The target is an anaerobic benzoate catabolism transcriptional regulator from Roseobacteraceae.

Target sequence: MTHHADIHVGKRIRHHRWLKGVTQQQLAEAVGIKFQQIQKYETGANRVSASRLWDIAATLDIPVAHFFDGIEDGAAPRQDVDSKDEAQLVADFRRLAKHQKTALRNVQSAILEVSF

Starting nanobody binder, numbered sequentially along its chain: EVQLVESGGGLVQPGGSLTLSCAASGSISSIDGMAWYRQAPGKKRELVAGIFRDGDIYYMDSVKGRFTISRDNAKNSVYLQMNSLRAEDTAVYYCAAFVPPSPGSTDFTAYWGQGTLVTVSS

Predicted complex (target, then binder):
């Protein structure tokens, strides 16, 4: 159901909105829709029509093309250590008992608390 | 709950370079993005560059190709490498951090540093 492009565009809307200091309600009012529709756009739950995306770009004062920056990352695959390390982490995680999985998630949360 | 300390500002000639640093402390695991803004005297504060947790990076058009934002998670710091500086880059540069009130929230609280002055003058 959810397309990769819809997720990417939605994330870009949210990030640009944050960088411009605009709330979801303010953006919704500017384009004439309910803020719940903005929420669904930002998560990729709803597709954004081209005309709606144009209006959002105008409201945020950015070129509409900026919502598509980086969308072709799949054409330049991630051939870094992170992809291999992630696969190994998933494989190892599947081998853990439930209580071990819980313990690992607690450690992961603690590590994330000290990092940006 | 998040404190930001900027450094690296100064006086530089046109065409020169500076590196700004922003060190974050406190509840840093809650930060979803950080950005640099600038404000010249008599002007409104404007976005310069932003970087988000997922690695997405944003630049205002006038600085693309001249400025590079980066982060060092081990030092909880974000950097702005400024090259080919011009007189219009003169401003107080502010670091901001965006903290959603809960994981997955679509709104945020912004935390700001005190600013660091960059002067580009011949």
């Amino acid at each position: 159901m959810t397309h990769h492009a819809d997720i990417h565009v939605g994330k870009r809307i949210r990030h640009h909105r944050w960088l411009k200091g605009v709330t979801q309600q303010q953006l919704a009012e500017a384009v004439g829709i309910k803020f719940q529709q903005i929420q669904k756009y930002e998560t990729g739950a709803n597709r954004v029509s081209a005309s709606r995306l144009w209006d959002i770009a105008a409201t945020l004062d950015i070129p509409v093309a900026h919502f598509f920056d980086g969308i072709e990352d799949g054409a330049a695959p991630r051939q870094d250590v992170d992809s291999k390390d992630e696969a190994q982490l998933v494989a190892d995680f599947r081998r853990l008992a439930k209580h071990q999985k819980t313990a690992l998630r607690n450690v992961q949360s603690a590590i994330l608390e000290v990092s940006f | 709950e998040v404190q930001l300390v900027e450094s690296g500002g100064g006086l530089v000639q046109p065409g020169g370079s500076l590196t700004l640093s922003c060190a974050a402390s406190g509840s840093i695991s809650s930060i979803d993005g950080m950005a640099w803004y600038r404000q010249a005297p008599g002007k409104k504060r404007e976005l310069v560059a932003g970087i988000f947790r997922d690695g997405d990076i944003y630049y205002m058009d006038s600085v693309k190709g001249r400025f590079t934002i980066s982060r060092d998670n081990a030092k909880n710091s974000v950097y702005l490498q400024m090259n080919s500086l011009r007189a219009e880059d003169t401003a107080v540069y502010y670091c901001a951090a965006f903290v959603p009130p809960s994981p997955g929230s679509t709104d945020f609280t912004a935390y700001w540093g005190q600013g660091t002055l960059v002067t580009v003058s011949s």

Every structure and binding outcome described here is computed, not measured.

Is a binder with isoleucine 28 to tyrosine, glycine 33 to valine and phenylalanine 98 to tyrosine an improvement over the starting design? Of these, only Phe98 in CDR3 steadily touches the target, at Trp18 and Leu19. No, it is a predicted step backward, so the starting design remains the incumbent. The binder shifts: Val33 meets target Trp18, Phe52 loses it, and Tyr98 loses target Leu19. Crowding around Trp18 may be responsible, though no single substitution can be blamed.

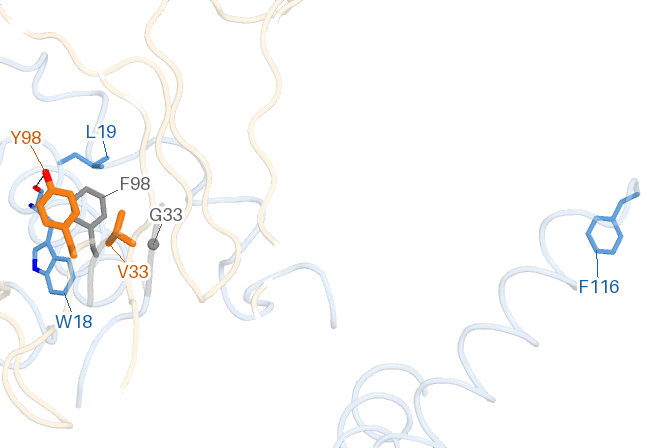
Phenylalanine 98 to tyrosine and glycine 33 to valine beside target Trp18 and Leu19, with old side chains gray, new ones orange and target residues blue. Each close-up shows one of several predicted models, with close polar atoms joined by dashes; a bond that most other predictions lack is treated as absent in the text.

Does the binder hold on more tightly with aspartate 107 to proline? Asp107, in CDR3, forms a salt bridge with target Arg17. Seemingly not; its modelled grip loosens. Pro107 rests against target Thr23 in a shifted pose, and binder Thr106 loses its backbone hydrogen bonds to target Arg17 and Trp18. Proline removes the charge and may also distort the loop.

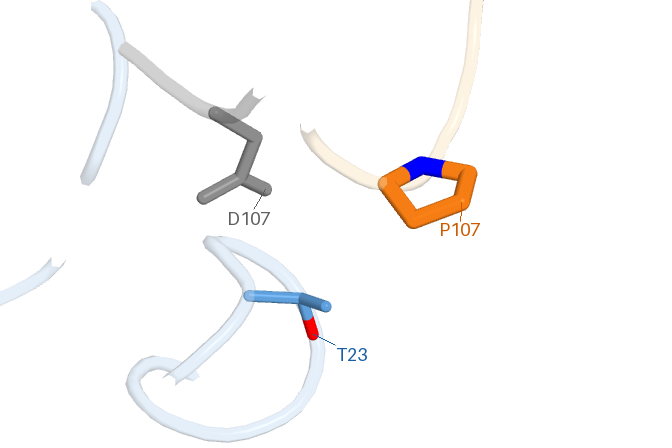
Aspartate 107 to proline beside target Thr23, with the incumbent overlaid.

What happens if we go with aspartate 32 to valine and aspartate 56 to glutamate? Binder Asp32 pairs with target Arg14, and Asp56 with target Lys11 and Arg12. Predicted binding gets much weaker. No reliable pose emerges, so contacts cannot tell us which substitution matters.

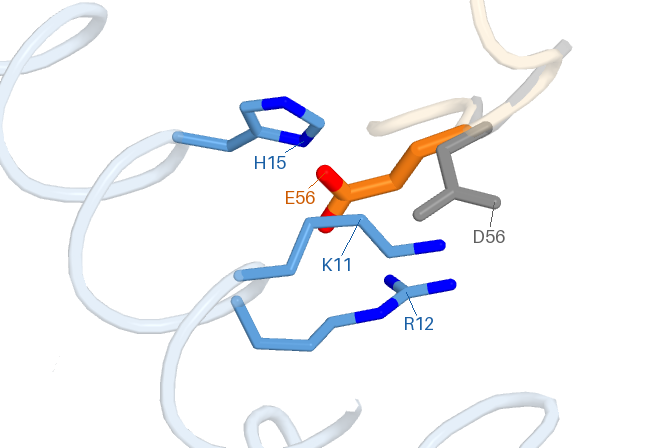
Aspartate 56 to glutamate on the incumbent's pose, near target Lys11, Arg12 and His15.

Is isoleucine 57 to tryptophan, with aspartate 107 to tyrosine, likely to harm binding? Binder Ile57 only grazes target Arg12, while Asp107 pairs with target Arg17. Yes, harm is predicted. The binder repositions, with the Trp57 backbone hydrogen-bonding to target Arg12 and Tyr107 lying against target Thr23. These gains apparently cannot repay lost salt bridges to target Lys11, Arg14 and Arg17.

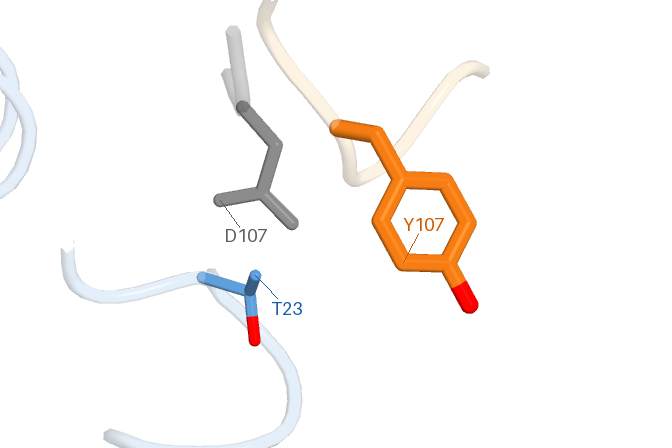
Aspartate 107 to tyrosine beside target Thr23, with the incumbent overlaid.

Would you expect isoleucine 31 to tryptophan, isoleucine 51 to glycine and serine 105 to tryptophan to destabilise the complex? Neither isoleucine steadily contacts the target, and Ser105 just brushes its Trp18. Yes, the modelled complex is destabilised. The pose moves, yet none of the new residues engages the target. Contacts offer little explanation, although glycine might weaken the support beneath CDR2.

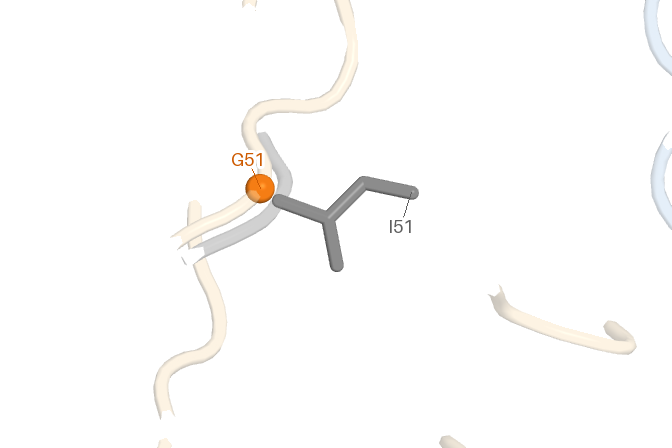
Isoleucine 51 to glycine, with the incumbent overlaid and no target residue nearby.

In what direction, if any, would glycine 33 to tryptophan, phenylalanine 52 to isoleucine and tyrosine 58 to glycine move binding? Gly33 has no steady partner, but in CDR2, Phe52 covers target His15, Trp18 and Leu19, and Tyr58 covers target Arg12, His15, His16 and Leu19. Sharply downward, by prediction. The binder cannot be placed with confidence, plausibly because two rings are stripped from the target helix, though the added tryptophan could also interfere.

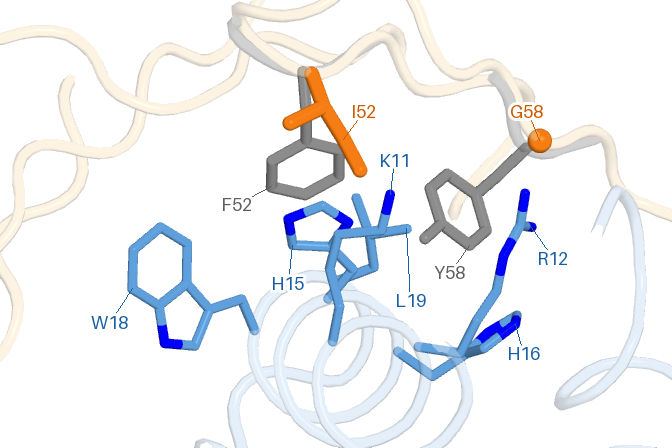
Tyrosine 58 to glycine and phenylalanine 52 to isoleucine on the incumbent's pose, near target His15, Trp18 and Leu19.

Is a design with serine 30 to arginine, threonine 106 to alanine and phenylalanine 108 to proline an improvement? Ser30 makes no lasting contact, Thr106 touches target Arg14 and hydrogen-bonds to target Arg17, Trp18 and Gln24, and Phe108 leans on that same tryptophan. Yes, a predicted improvement, and it becomes the incumbent. Ala106 keeps the backbone bonds to Arg17 and Trp18, Pro108 still meets Trp18, and Arg30 finds no partner. Binder Asp32 loses its salt bridge to target Arg14. Proline may steady CDR3, but its contribution is not isolated.

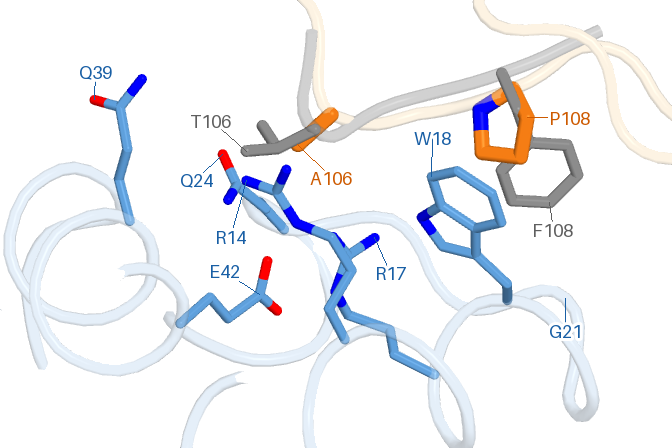
Threonine 106 to alanine and phenylalanine 108 to proline near target Arg17, Trp18 and Gln24.

Does the binder hold on more tightly with phenylalanine 52 to valine, aspartate 54 to asparagine and aspartate 107 to tyrosine? Phe52 sits on target His15, Trp18 and Leu19, while the aspartates pair with target Lys11 and Arg17 respectively. Seemingly not; its predicted grip loosens greatly. There is no dependable pose to inspect, but losing a ring and two charges together is a plausible cause.

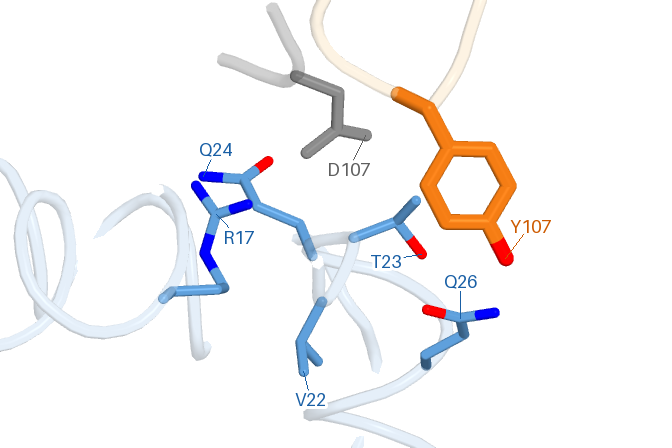
Aspartate 107 to tyrosine on the incumbent's pose, near target Arg17, Thr23 and Gln24.

What happens with phenylalanine 52 to tyrosine alone, altering the ring that lies over target His15, Trp18 and Leu19? Computed binding gets far weaker. One added hydroxyl leaves the binder without a convincing placement, suggesting that this spot lacks the room or the hydrogen-bond partner to accept it.

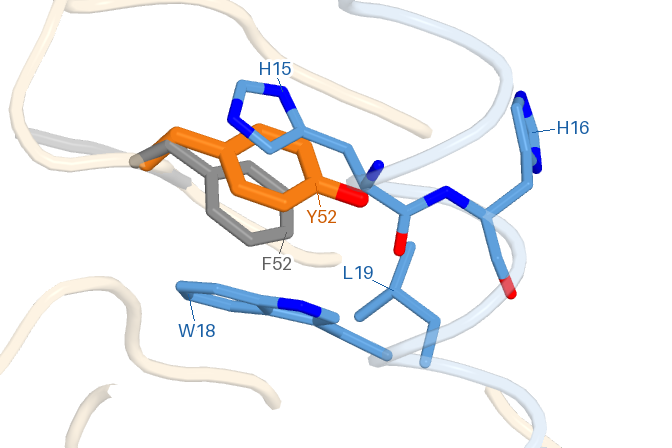
Phenylalanine 52 to tyrosine on the incumbent's pose, near target His15, Trp18 and Leu19.

Is aspartate 107 to asparagine likely to be harmful? In the incumbent, Asp107 pairs with target Arg17, touches target Thr23 and hydrogen-bonds to the backbone of target Gln24. Yes, it is expected to hurt binding. Asn107 retains only the Thr23 contact. Since the two side chains are similar in size, the charged carboxylate is probably what counts.

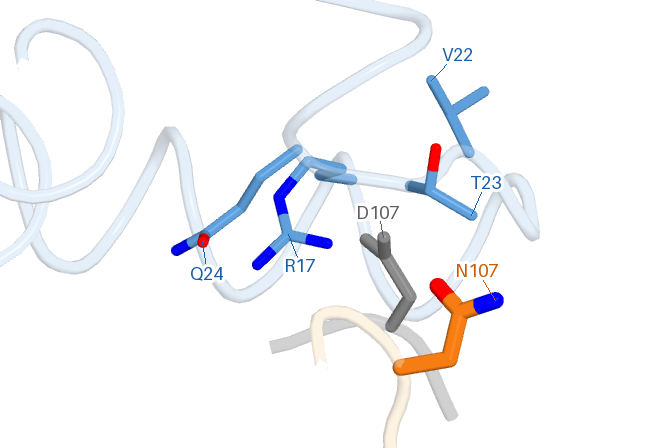
Aspartate 107 to asparagine near target Arg17, Thr23 and Gln24.

Would you expect glycine 33 to alanine and proline 101 to leucine to destabilise the complex? These residues, in CDR1 and CDR3, have no steady hold on the target. No, the complex is predicted to be stabilised, and both substitutions carry forward. Neither new residue gains a lasting contact, so the interface does not explain the result. A change in the loops' preferred shapes is one possibility.

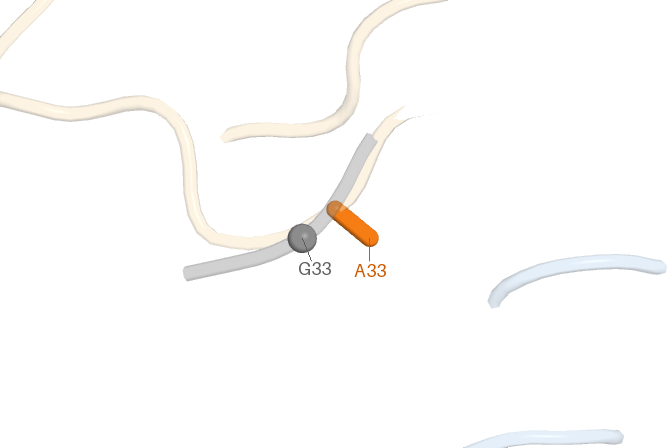
Glycine 33 to alanine, with no target residue close enough to draw.

In what direction, if any, would proline 100 to tryptophan move binding? Pro100, in CDR3, nestles against target Trp18. Steeply downward, in the prediction. Trp100 still reaches Trp18, but the pose changes and binder Asp107 loses its hydrogen bond to target Gln24. Extra bulk or the loss of proline's rigidity may displace the loop.

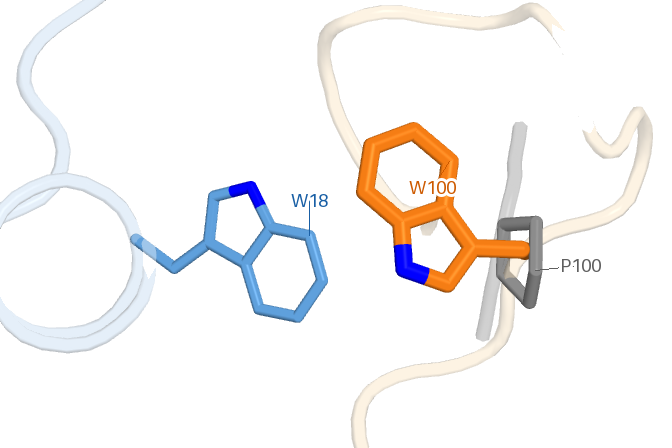
Proline 100 to tryptophan beside target Trp18, with the incumbent overlaid.

Is changing aspartate 32, proline 100 and aspartate 107 all to tyrosine an improvement? The first two touch target Trp18, and Asp107 engages target Arg17, Thr23 and Gln24. No, it is a large predicted step backward. No trustworthy pose is found, though the result fits the earlier setbacks from replacing Pro100 or Asp107 alone.

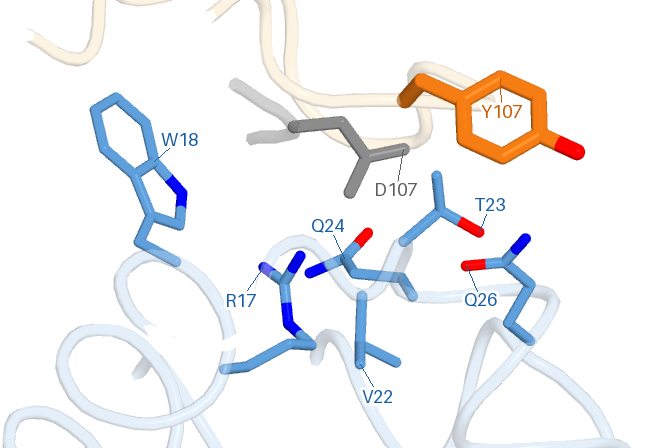
Aspartate 107 to tyrosine on the incumbent's pose, near target Arg17, Trp18 and Thr23.

Does the binder hold on more tightly with phenylalanine 98 to leucine, replacing a ring that presses against target Trp18 and Leu19? Seemingly yes, according to the prediction, and this design becomes the incumbent. Leu98 keeps both contacts. In CDR2, Asp56 switches its salt bridge from target Arg12 to Lys11, and hydrogen bonds to target His15 and Arg12 disappear. The smaller hydrophobic side chain may let the binder settle more comfortably on the helix.

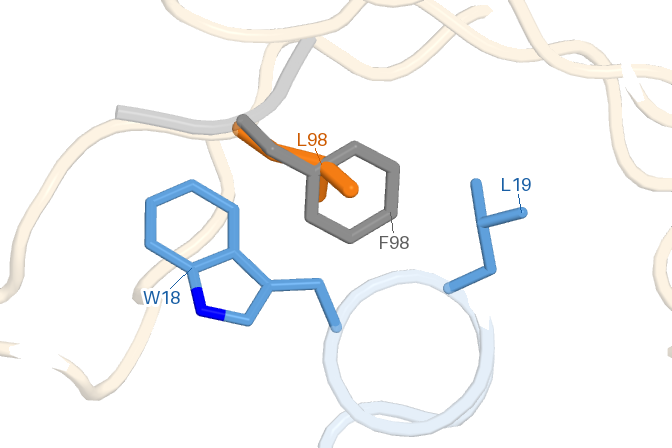
Phenylalanine 98 to leucine beside target Trp18 and Leu19.

What happens if we go with aspartate 54 to asparagine, tyrosine 58 to glutamate and leucine 98 to isoleucine? Asp54 pairs with target Lys11, Tyr58 lies along the helix and hydrogen-bonds to target His15, and Leu98 touches target Trp18 and Leu19. Modelled binding gets weaker. Ile98 keeps its partners and Glu58 gains a salt bridge to target Arg12, but Glu58 abandons His15 and Asn54 disengages. Those losses may outweigh the new charge pair.

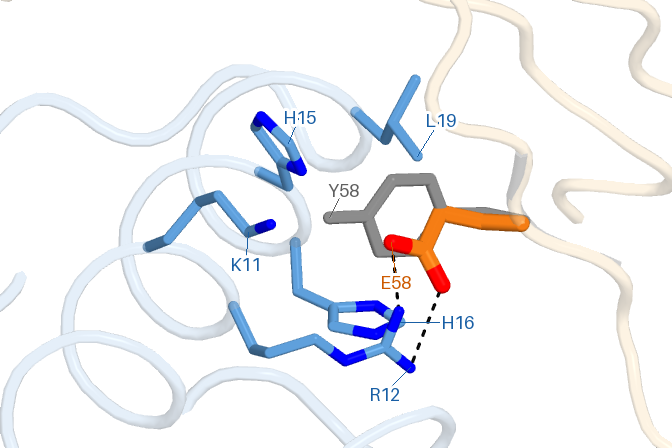
Tyrosine 58 to glutamate near target Arg12, His15, His16 and Leu19.

Is aspartate 32 to isoleucine likely to be harmful? In the incumbent, this CDR1 residue touches only target Trp18. No, it is predicted to be neutral, and the incumbent stays. Ile32 makes the same contact, which suggests that the charge matters little once the salt bridge to target Arg14 is gone.

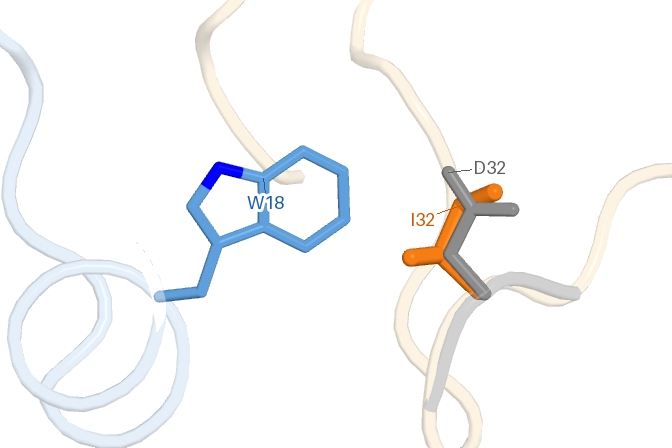
Aspartate 32 to isoleucine beside target Trp18, with the incumbent overlaid.

The best design carries Arg30, Ala33, Leu98, Leu101, Ala106 and Pro108. It has a confidently modelled interface and is predicted to bind far better than the starting design.

Final sequence: EVQLVESGGGLVQPGGSLTLSCAASGSISRIDAMAWYRQAPGKKRELVAGIFRDGDIYYMDSVKGRFTISRDNAKNSVYLQMNSLRAEDTAVYYCAALVPLSPGSADPTAYWGQGTLVTVSS

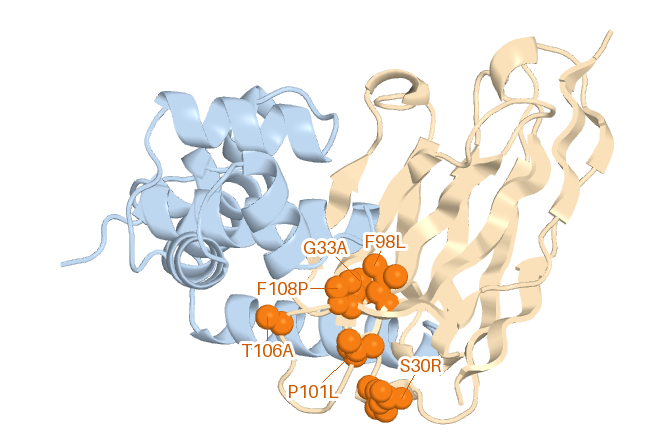
The final complex, with the target pale blue, the binder pale orange and side chains that differ from the start as orange spheres.

The predictions favor a binder that surrounds target Trp18 and Leu19 with closely fitting nonpolar side chains: phenylalanine at 52, leucine at 98 and prolines at 100 and 108. Binder Tyr58 extends this cover and hydrogen-bonds to target His15, while alanine suffices at 106, where the backbone does the hydrogen bonding. Acidic residues meet the target's basic ones, most clearly Asp107 with target Arg17, and less certainly Asp54 and Asp56 with target Lys11. The framework adds untested contacts, from Tyr37 and Leu47 to target Leu19, Asp61 to target His66, and Lys64 to target Asp69. Binder position 32 accepts either aspartate or isoleucine, but the predictions argue against a hydroxyl on Phe52, a bulky ring at 100, or removing the charge at 107.